Shaping a nanobody against an HPt domain

The surface our nanobody covers is mostly helical, with arginines and histidines set among aromatic side chains and a methionine. It belongs to our target, an HPt (histidine-containing phosphotransfer) domain-containing protein from Propionivibrio.

Here is the target: MNEVKQDAAVRQQESAGTTSTSSALASLRRIRIDEALARFGGDQERYIHWLIEFTEHGPNAAAQIRQAITNGTIDAATKLAHALKGRTGMLGMGELHAICQTLELALRSGDPPLMWLEELETAVDEMRAQITTALGPGR

And here is the starting nanobody: QVQLVESGGGLVQPGGRLRLSCAASGFPDDDYFMQWYRQSPGTERELVAAIFGGDGSTDYGDSVKGRFTISRDNAKTTVYLEMNSLKPEDTATYYCSAFDPDKDYWGRGTQVTVSS

Co-folded model of the target and the binder:
Amino acid sequence: MNEVKQDAAVRQQESAGTTSTSSALASLRRIRIDEALARFGGDQERYIHWLIEFTEHGPNAAAQIRQAITNGTIDAATKLAHALKGRTGMLGMGELHAICQTLELALRSGDPPLMWLEELETAVDEMRAQITTALGPGR
Amino acid sequence: QVQLVESGGGLVQPGGRLRLSCAASGFPDDDYFMQWYRQSPGTERELVAAIFGGDGSTDYGDSVKGRFTISRDNAKTTVYLEMNSLKPEDTATYYCSAFDPDKDYWGRGTQVTVSS
């Protein structure tokens, strides 16, 4: 009797836990969740939506920045880095925001950008993987 | 200094349409995150629509999806909210908001009333 009830409760908890906004968000690291969530009016579902969208947007943006640098279109690379800086800042991704800012500054000043670009690509992939594990974004 | 000025609110019948505008000035460039929020008396503010800088991707609250459209006129740094098929529950004060990583900016709001 109790084992069956616990199994049902565990399955509901597991389903709720895998879809629970507070539990899934709490597993994320290197994100200032409370600050970012306030920008979405406390709407956890909407914040999670944009975190999941980042799993595609972030890597795509990093690839576009690399392509622009490779093509010698430094103004385009600078604009893309600036846009990614804004998005990562809005989502509370403080480390990614700082990397984007450093890369943007290097591009504007004509300093070599490759080290910062590689750091960005690594950090974006780590954030993507973390979000995918915690939130299970659309496949 | 950043300023956001909303306009276009008013009284409209159910099923009607309105277009809200948010004129933004004082940003260092035109690549910023812009949002529309709304608030009815006695409720918390609700995100209605957002448009991201850079690629211009958009998001909508579930209650307005398919009826409202956010867009941006980059030439004038103006963000629009096209509201179609308006319902009484859309009655609210609508606020324009912009995000700079250092600070959130808010307009004063514009009233939309949907009533017979």

Every structure and every effect on binding here is a computational prediction, not an experimental measurement. Numbering runs sequentially along each chain, with no antibody scheme.

At the start, the binder's D29 and D31 in CDR1 meet target H82, while its F33 rests on target M90. In CDR2, F52, D55, S57 and D59 face the target's R46, W50 and R87, and CDR3 reaches target R39 and H97. All mutations are in the binder, and each mutant is built on and compared with the best design so far, the current lead.

We begin with S57L+T58S in CDR2, which is expected to leave affinity about the same. Binder S57 gives up its hydrogen bond to target R87, and the leucine lies against target W50 instead. Position 58 only grazes W50 either way. New hydrophobic contact may offset the lost polar one. We keep the starting design.

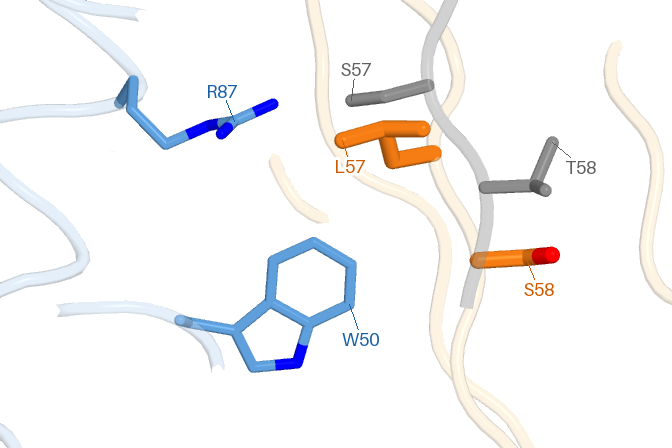
S57L+T58S beside target W50 and R87, with old side chains in gray, new ones in orange and target residues in blue. Each close-up shows one of several predicted models, with close polar atoms joined by dashes; the discussion ignores those that don't recur across predictions.

F52V+S57R+D59R, also in CDR2, is expected to reduce affinity sharply. The mutant has no reliable pose, so we can only reason from the current lead. There, F52 touches target W50, R87 and M90, S57 bonds to R87, and D59 forms a salt bridge with target R46. Shrinking a ring and aiming two positive charges at arginines could both hurt.

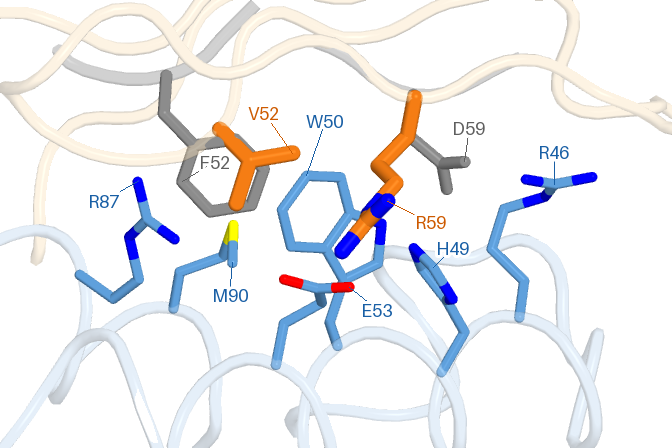
D59R and F52V, laid onto the earlier pose, near target R46, W50, R87 and M90.

With G53L+F99Y+P101N, we expect a large enhancement of affinity. In CDR3, tyrosine 99 keeps the phenylalanine's packing on target R39 and M90, leaves G89, and adds a hydrogen bond to R39. Position 101 lets go of target H97, and L53 in CDR2 makes no lasting contact. The pose shifts: binder D31 reaches target A83, F33 reaches W50 and Q35 bonds to the R39 backbone, while D59 loses a hydrogen bond to W50. We cannot credit any single mutation, and all three enter the current lead.

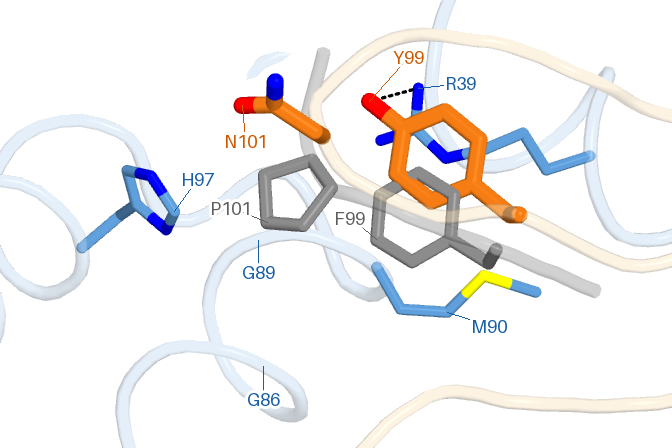
F99Y and P101N with target R39, G89, M90 and H97.

For A50V+Y99W, no real change in affinity is expected. Alanine and valine at binder position 50, in CDR2, both sit against target W50. Tryptophan 99 lacks the tyrosine's hydrogen bond to target R39 but covers R39, G89 and M90, suggesting that aromatic packing can serve here without that bond. The current lead stands.

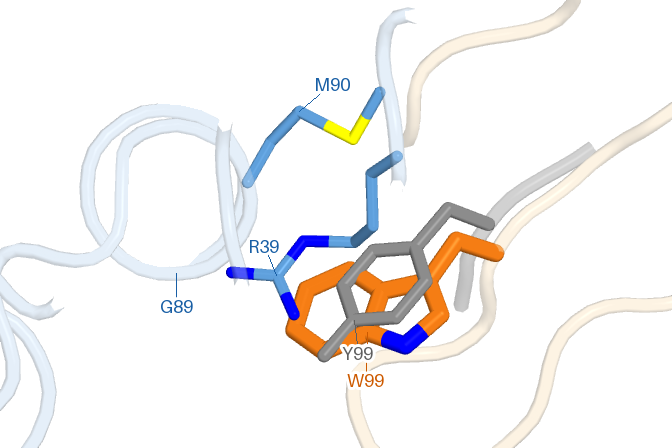
Y99W with target R39, G89 and M90.

Next, D31S+G56S is expected to enhance affinity. In CDR1, the serine keeps the aspartate's contact with target H82 and drops the one with A83. Position 56, in CDR2, has no consistent partner before or after. Removing a charge from the interface might help, but the contacts offer no clear explanation. Both serines are carried forward.

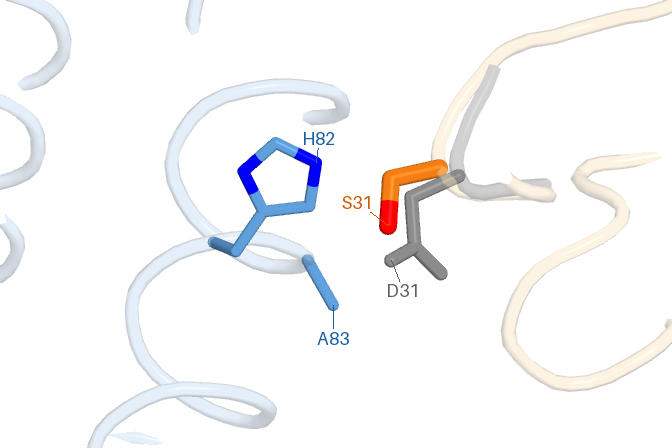
D31S near target H82 and A83, with the old binder laid onto the new pose.

A steep reduction in affinity is expected from F33I+F52I+T58Y. In the current lead, binder F33 spans target W50, R87 and M90, F52 lies on A83 and R87, and T58 skims H49 and W50. The mutant cannot be placed with confidence. Branched isoleucines may be poor substitutes for flat rings against tryptophan and arginine, though the added tyrosine could also contribute.

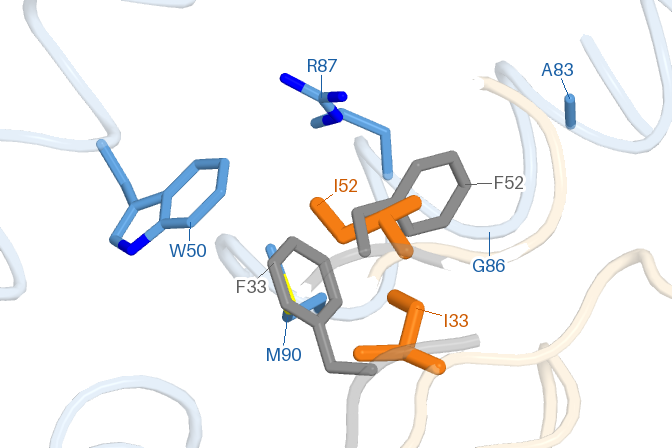
F52I and F33I with target W50, A83, R87 and M90.

F52Y+D55L+D104N is expected to reduce affinity greatly. Tyrosine 52 stays on target R87 and trades A83 for W50, while position 104 in CDR3 still only brushes target R39. Leucine 55 cannot form the aspartate's salt bridge with R87. That loss is a plausible cause, and a new bond from binder S57 to target E53 apparently does not compensate.

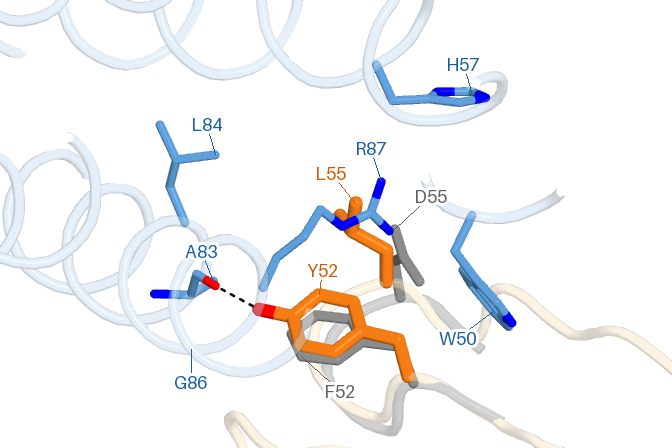
F52Y and D55L with target W50, H57, A83 and R87.

Now take S57A alone, where the expected reduction in affinity is large. Alanine still touches target W50 but has no hydroxyl to bond with R87. Binder F33 also leaves W50 and R87 for target F40. Leucine was tolerated here, in a different background and alongside T58S, so perhaps this position needs either a hydroxyl or more bulk against W50.

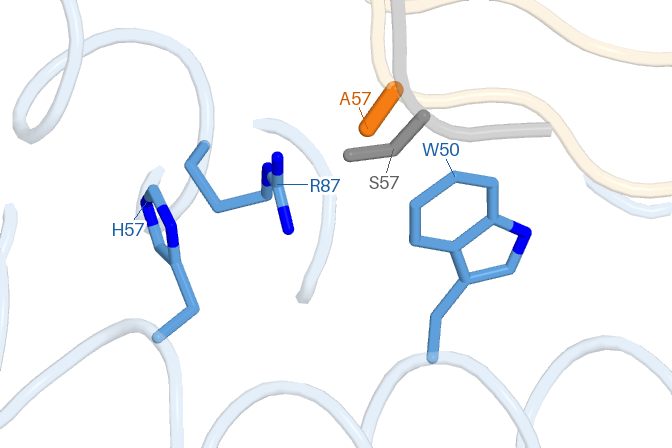
S57A with target W50, H57 and R87.

F33V, in CDR1, is expected to reduce affinity substantially. Of the phenylalanine's three target partners, W50, R87 and M90, valine retains only M90. The pose moves, and although binder F52 picks up M90, framework Y37 loses its hold on target G41. Valine seems too short to bridge this patch.

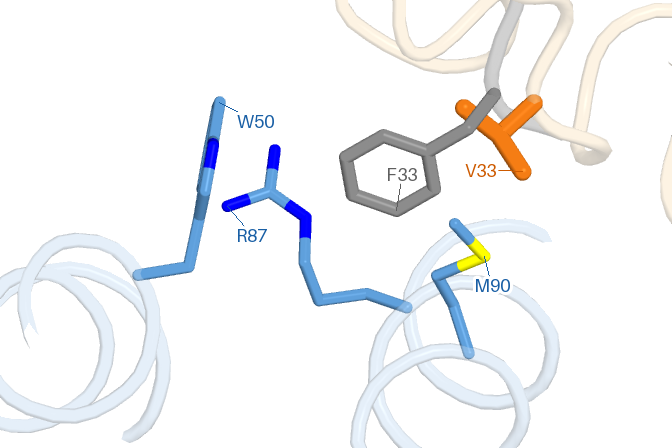
F33V with target W50, R87 and M90.

With S57G, affinity is expected to be much reduced. Glycine loses the serine's hydrogen bond to target R87 and scarcely meets W50. The binder shifts, and its F33 again abandons W50 and R87 for target F40, while F52 moves onto W50 and M90. As with alanine, trimming position 57 appears to unsettle the neighbouring rings.

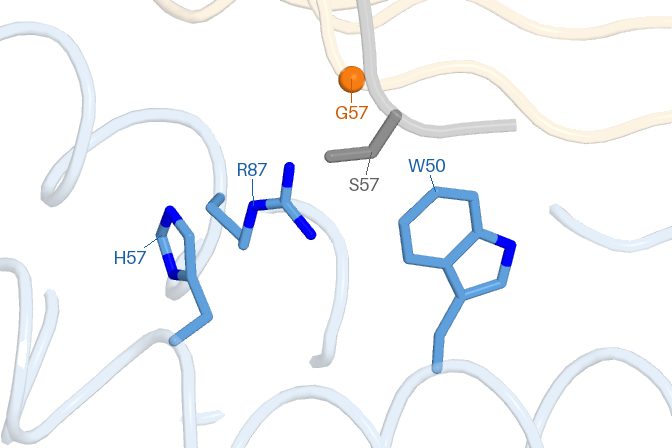
S57G with target W50, H57 and R87.

F33Y+D59R is expected to bring a severe reduction in affinity. No dependable pose emerges. In the current lead, D59 nestles against target R46, H49 and W50 and pairs its charge with R46, so arginine would probably turn attraction into repulsion. We cannot tell separately whether a tyrosine at binder position 33 fits among target W50, R87 and M90.

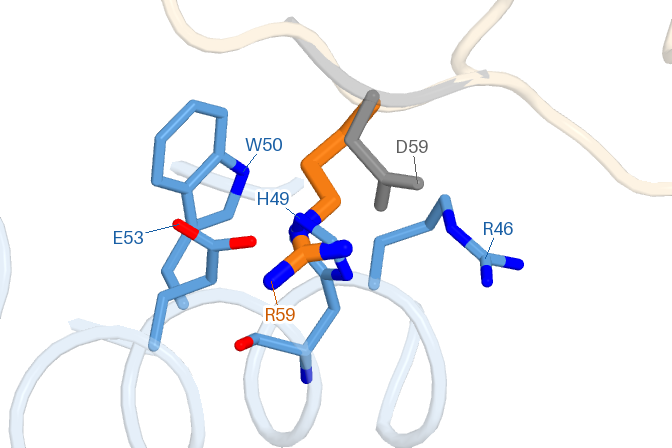
D59R, laid onto the earlier pose, near target R46, H49, W50 and E53.

For D59K by itself, we expect affinity to be heavily reduced. The model again fails to settle on a pose, and this time one mutation is responsible. The likely reason is that lysine removes the salt bridge to target R46 and puts a longer, positive side chain beside it.

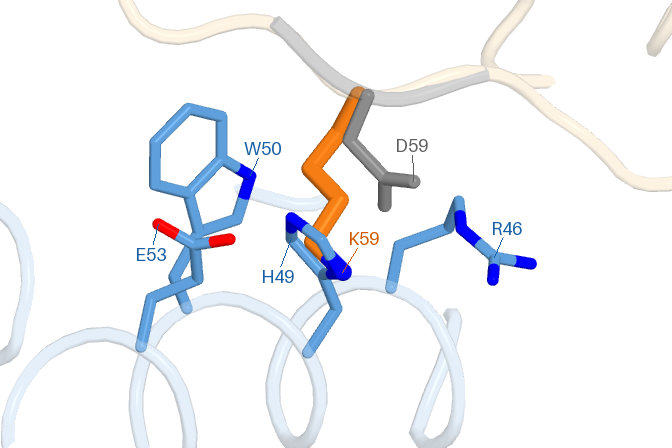
D59K, laid onto the earlier pose, near target R46, H49, W50 and E53.

S31N+S57A+Y99F is expected to reduce affinity by a wide margin. Asparagine 31 adds a bond to the backbone of target H82, but binder D29 loses its own bond to that residue. Positions 57 and 99 lose their hydrogen bonds to target R87 and R39, respectively. The pose shifts, with binder F33 leaving W50 and R87 for target F40. Since S57A alone does similar damage, it may account for much of this.

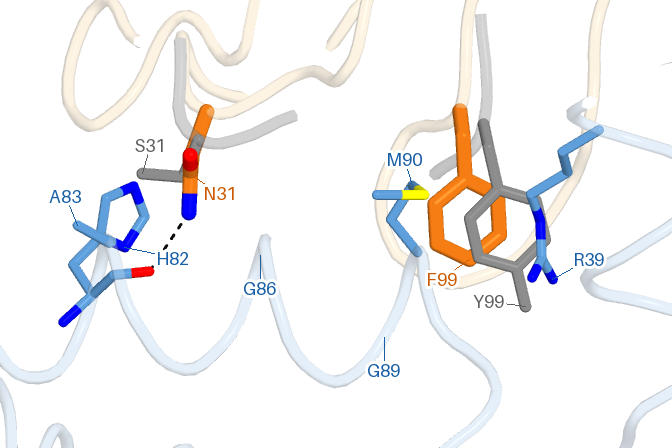
Y99F and S31N near target R39, H82, G89 and M90, with the old binder laid onto the new pose.

From F52I+T58R+D59Y in CDR2, we expect greatly reduced affinity. Without a trustworthy pose, we look at what is removed: the ring on target A83 and R87, and the acid paired with target R46. Arginine 58 also brings positive charge toward an already basic surface. Any of these could matter.

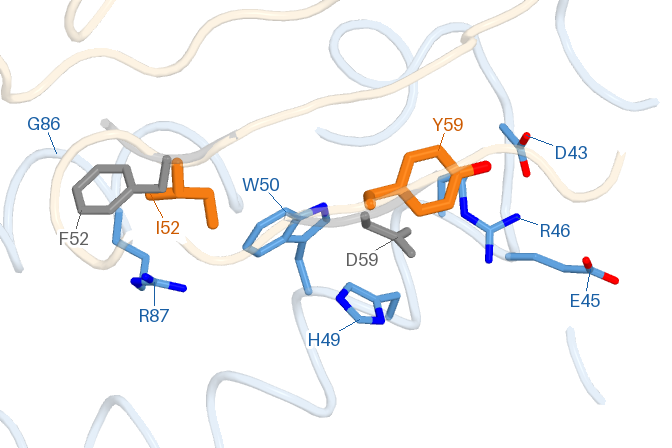
D59Y and F52I, laid onto the earlier pose, near target R46, H49, W50 and R87.

D55N+S57F is expected to reduce affinity drastically. Its placement on the target is uncertain. In the current lead, both residues engage target R87, D55 through a salt bridge and S57 through a hydrogen bond. Asparagine removes the charge and phenylalanine the hydroxyl, and the ring may also be too large to fit beside target W50.

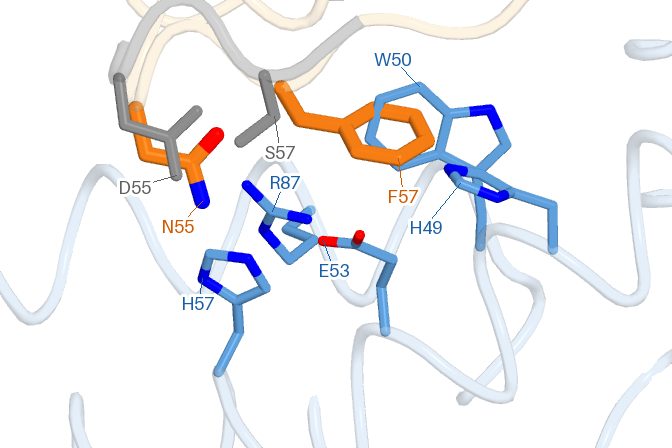
S57F and D55N, laid onto the earlier pose, near target W50, H57 and R87.

The expectation for F33L+T58I is a major reduction in affinity. Leucine 33 keeps target M90 and reaches R39 but loses W50 and R87. Isoleucine 58 gives up the threonine's faint contacts, and the pose moves, bringing binder F52 onto target G86. Together with F33V, this suggests that hydrophobicity alone cannot replace the ring at 33.

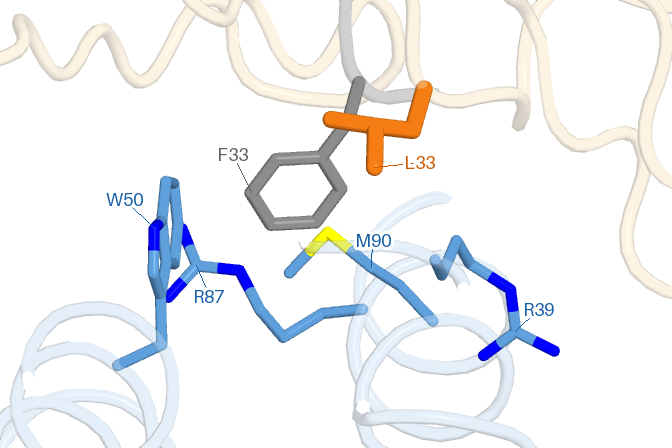
F33L with target R39, W50, R87 and M90.

Y32A, in CDR1, is expected to enhance affinity. Neither side chain keeps in contact with the target. Elsewhere, binder F52 gains packing on target W50 and D55 gains a hydrogen bond to target H57, while Y99 loses its bond to R39. The effect is presumably indirect, perhaps through how the loops settle. This mutant becomes the current lead.

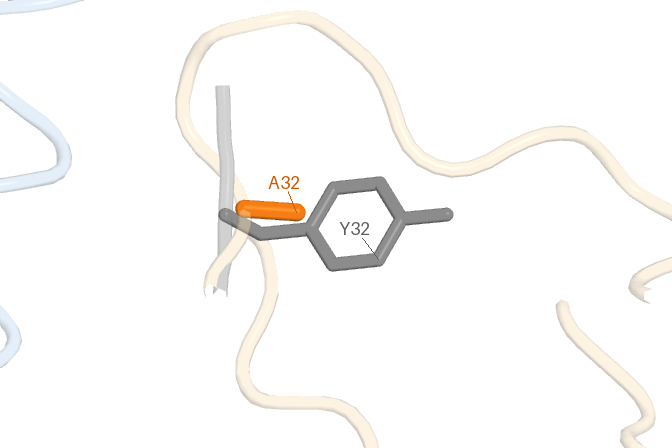
Y32A, with no target residue close enough to be drawn.

That makes the best design D31S+Y32A+G53L+G56S+F99Y+P101N, with a confidently modelled interface and an expected affinity far above the start.

Here is its sequence: QVQLVESGGGLVQPGGRLRLSCAASGFPDDSAFMQWYRQSPGTERELVAAIFLGDSSTDYGDSVKGRFTISRDNAKTTVYLEMNSLKPEDTATYYCSAYDNDKDYWGRGTQVTVSS

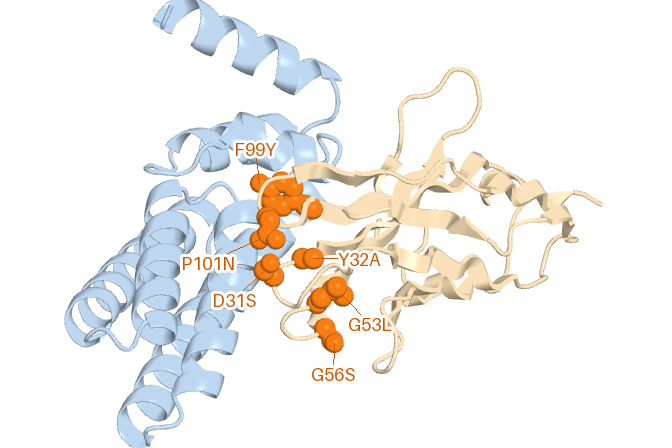
The final complex, with the target in pale blue, the binder in pale orange and side chains that differ from the start as orange spheres.

So what does this target want? The predictions favor aromatic rings over its W50, R87 and M90. Binder F33 has the clearest support, and F52 and an aromatic at 99, the latter against target R39 and M90, complete the cover. They also favor acids facing arginines: binder D59 at target R46 and, on less isolated evidence, D55 at R87. Serine remains the preferred residue at binder 57, although the final model shows it packing on W50 without the bond to R87.

Around this core, binder D29 and S31 meet target H82, Q35 and Y37 bond to the backbone at target R39, and framework L47, Y60 and D62 gather around R46. Of these positions, only 31 is varied in our mutants.

The predictions argue against a positive charge at binder 59, an aliphatic residue at 33, and alanine or glycine at 57. They favor keeping the central rings and charges in place while adjusting the residues around them, where changing even a side chain that does not touch the target can enhance expected affinity.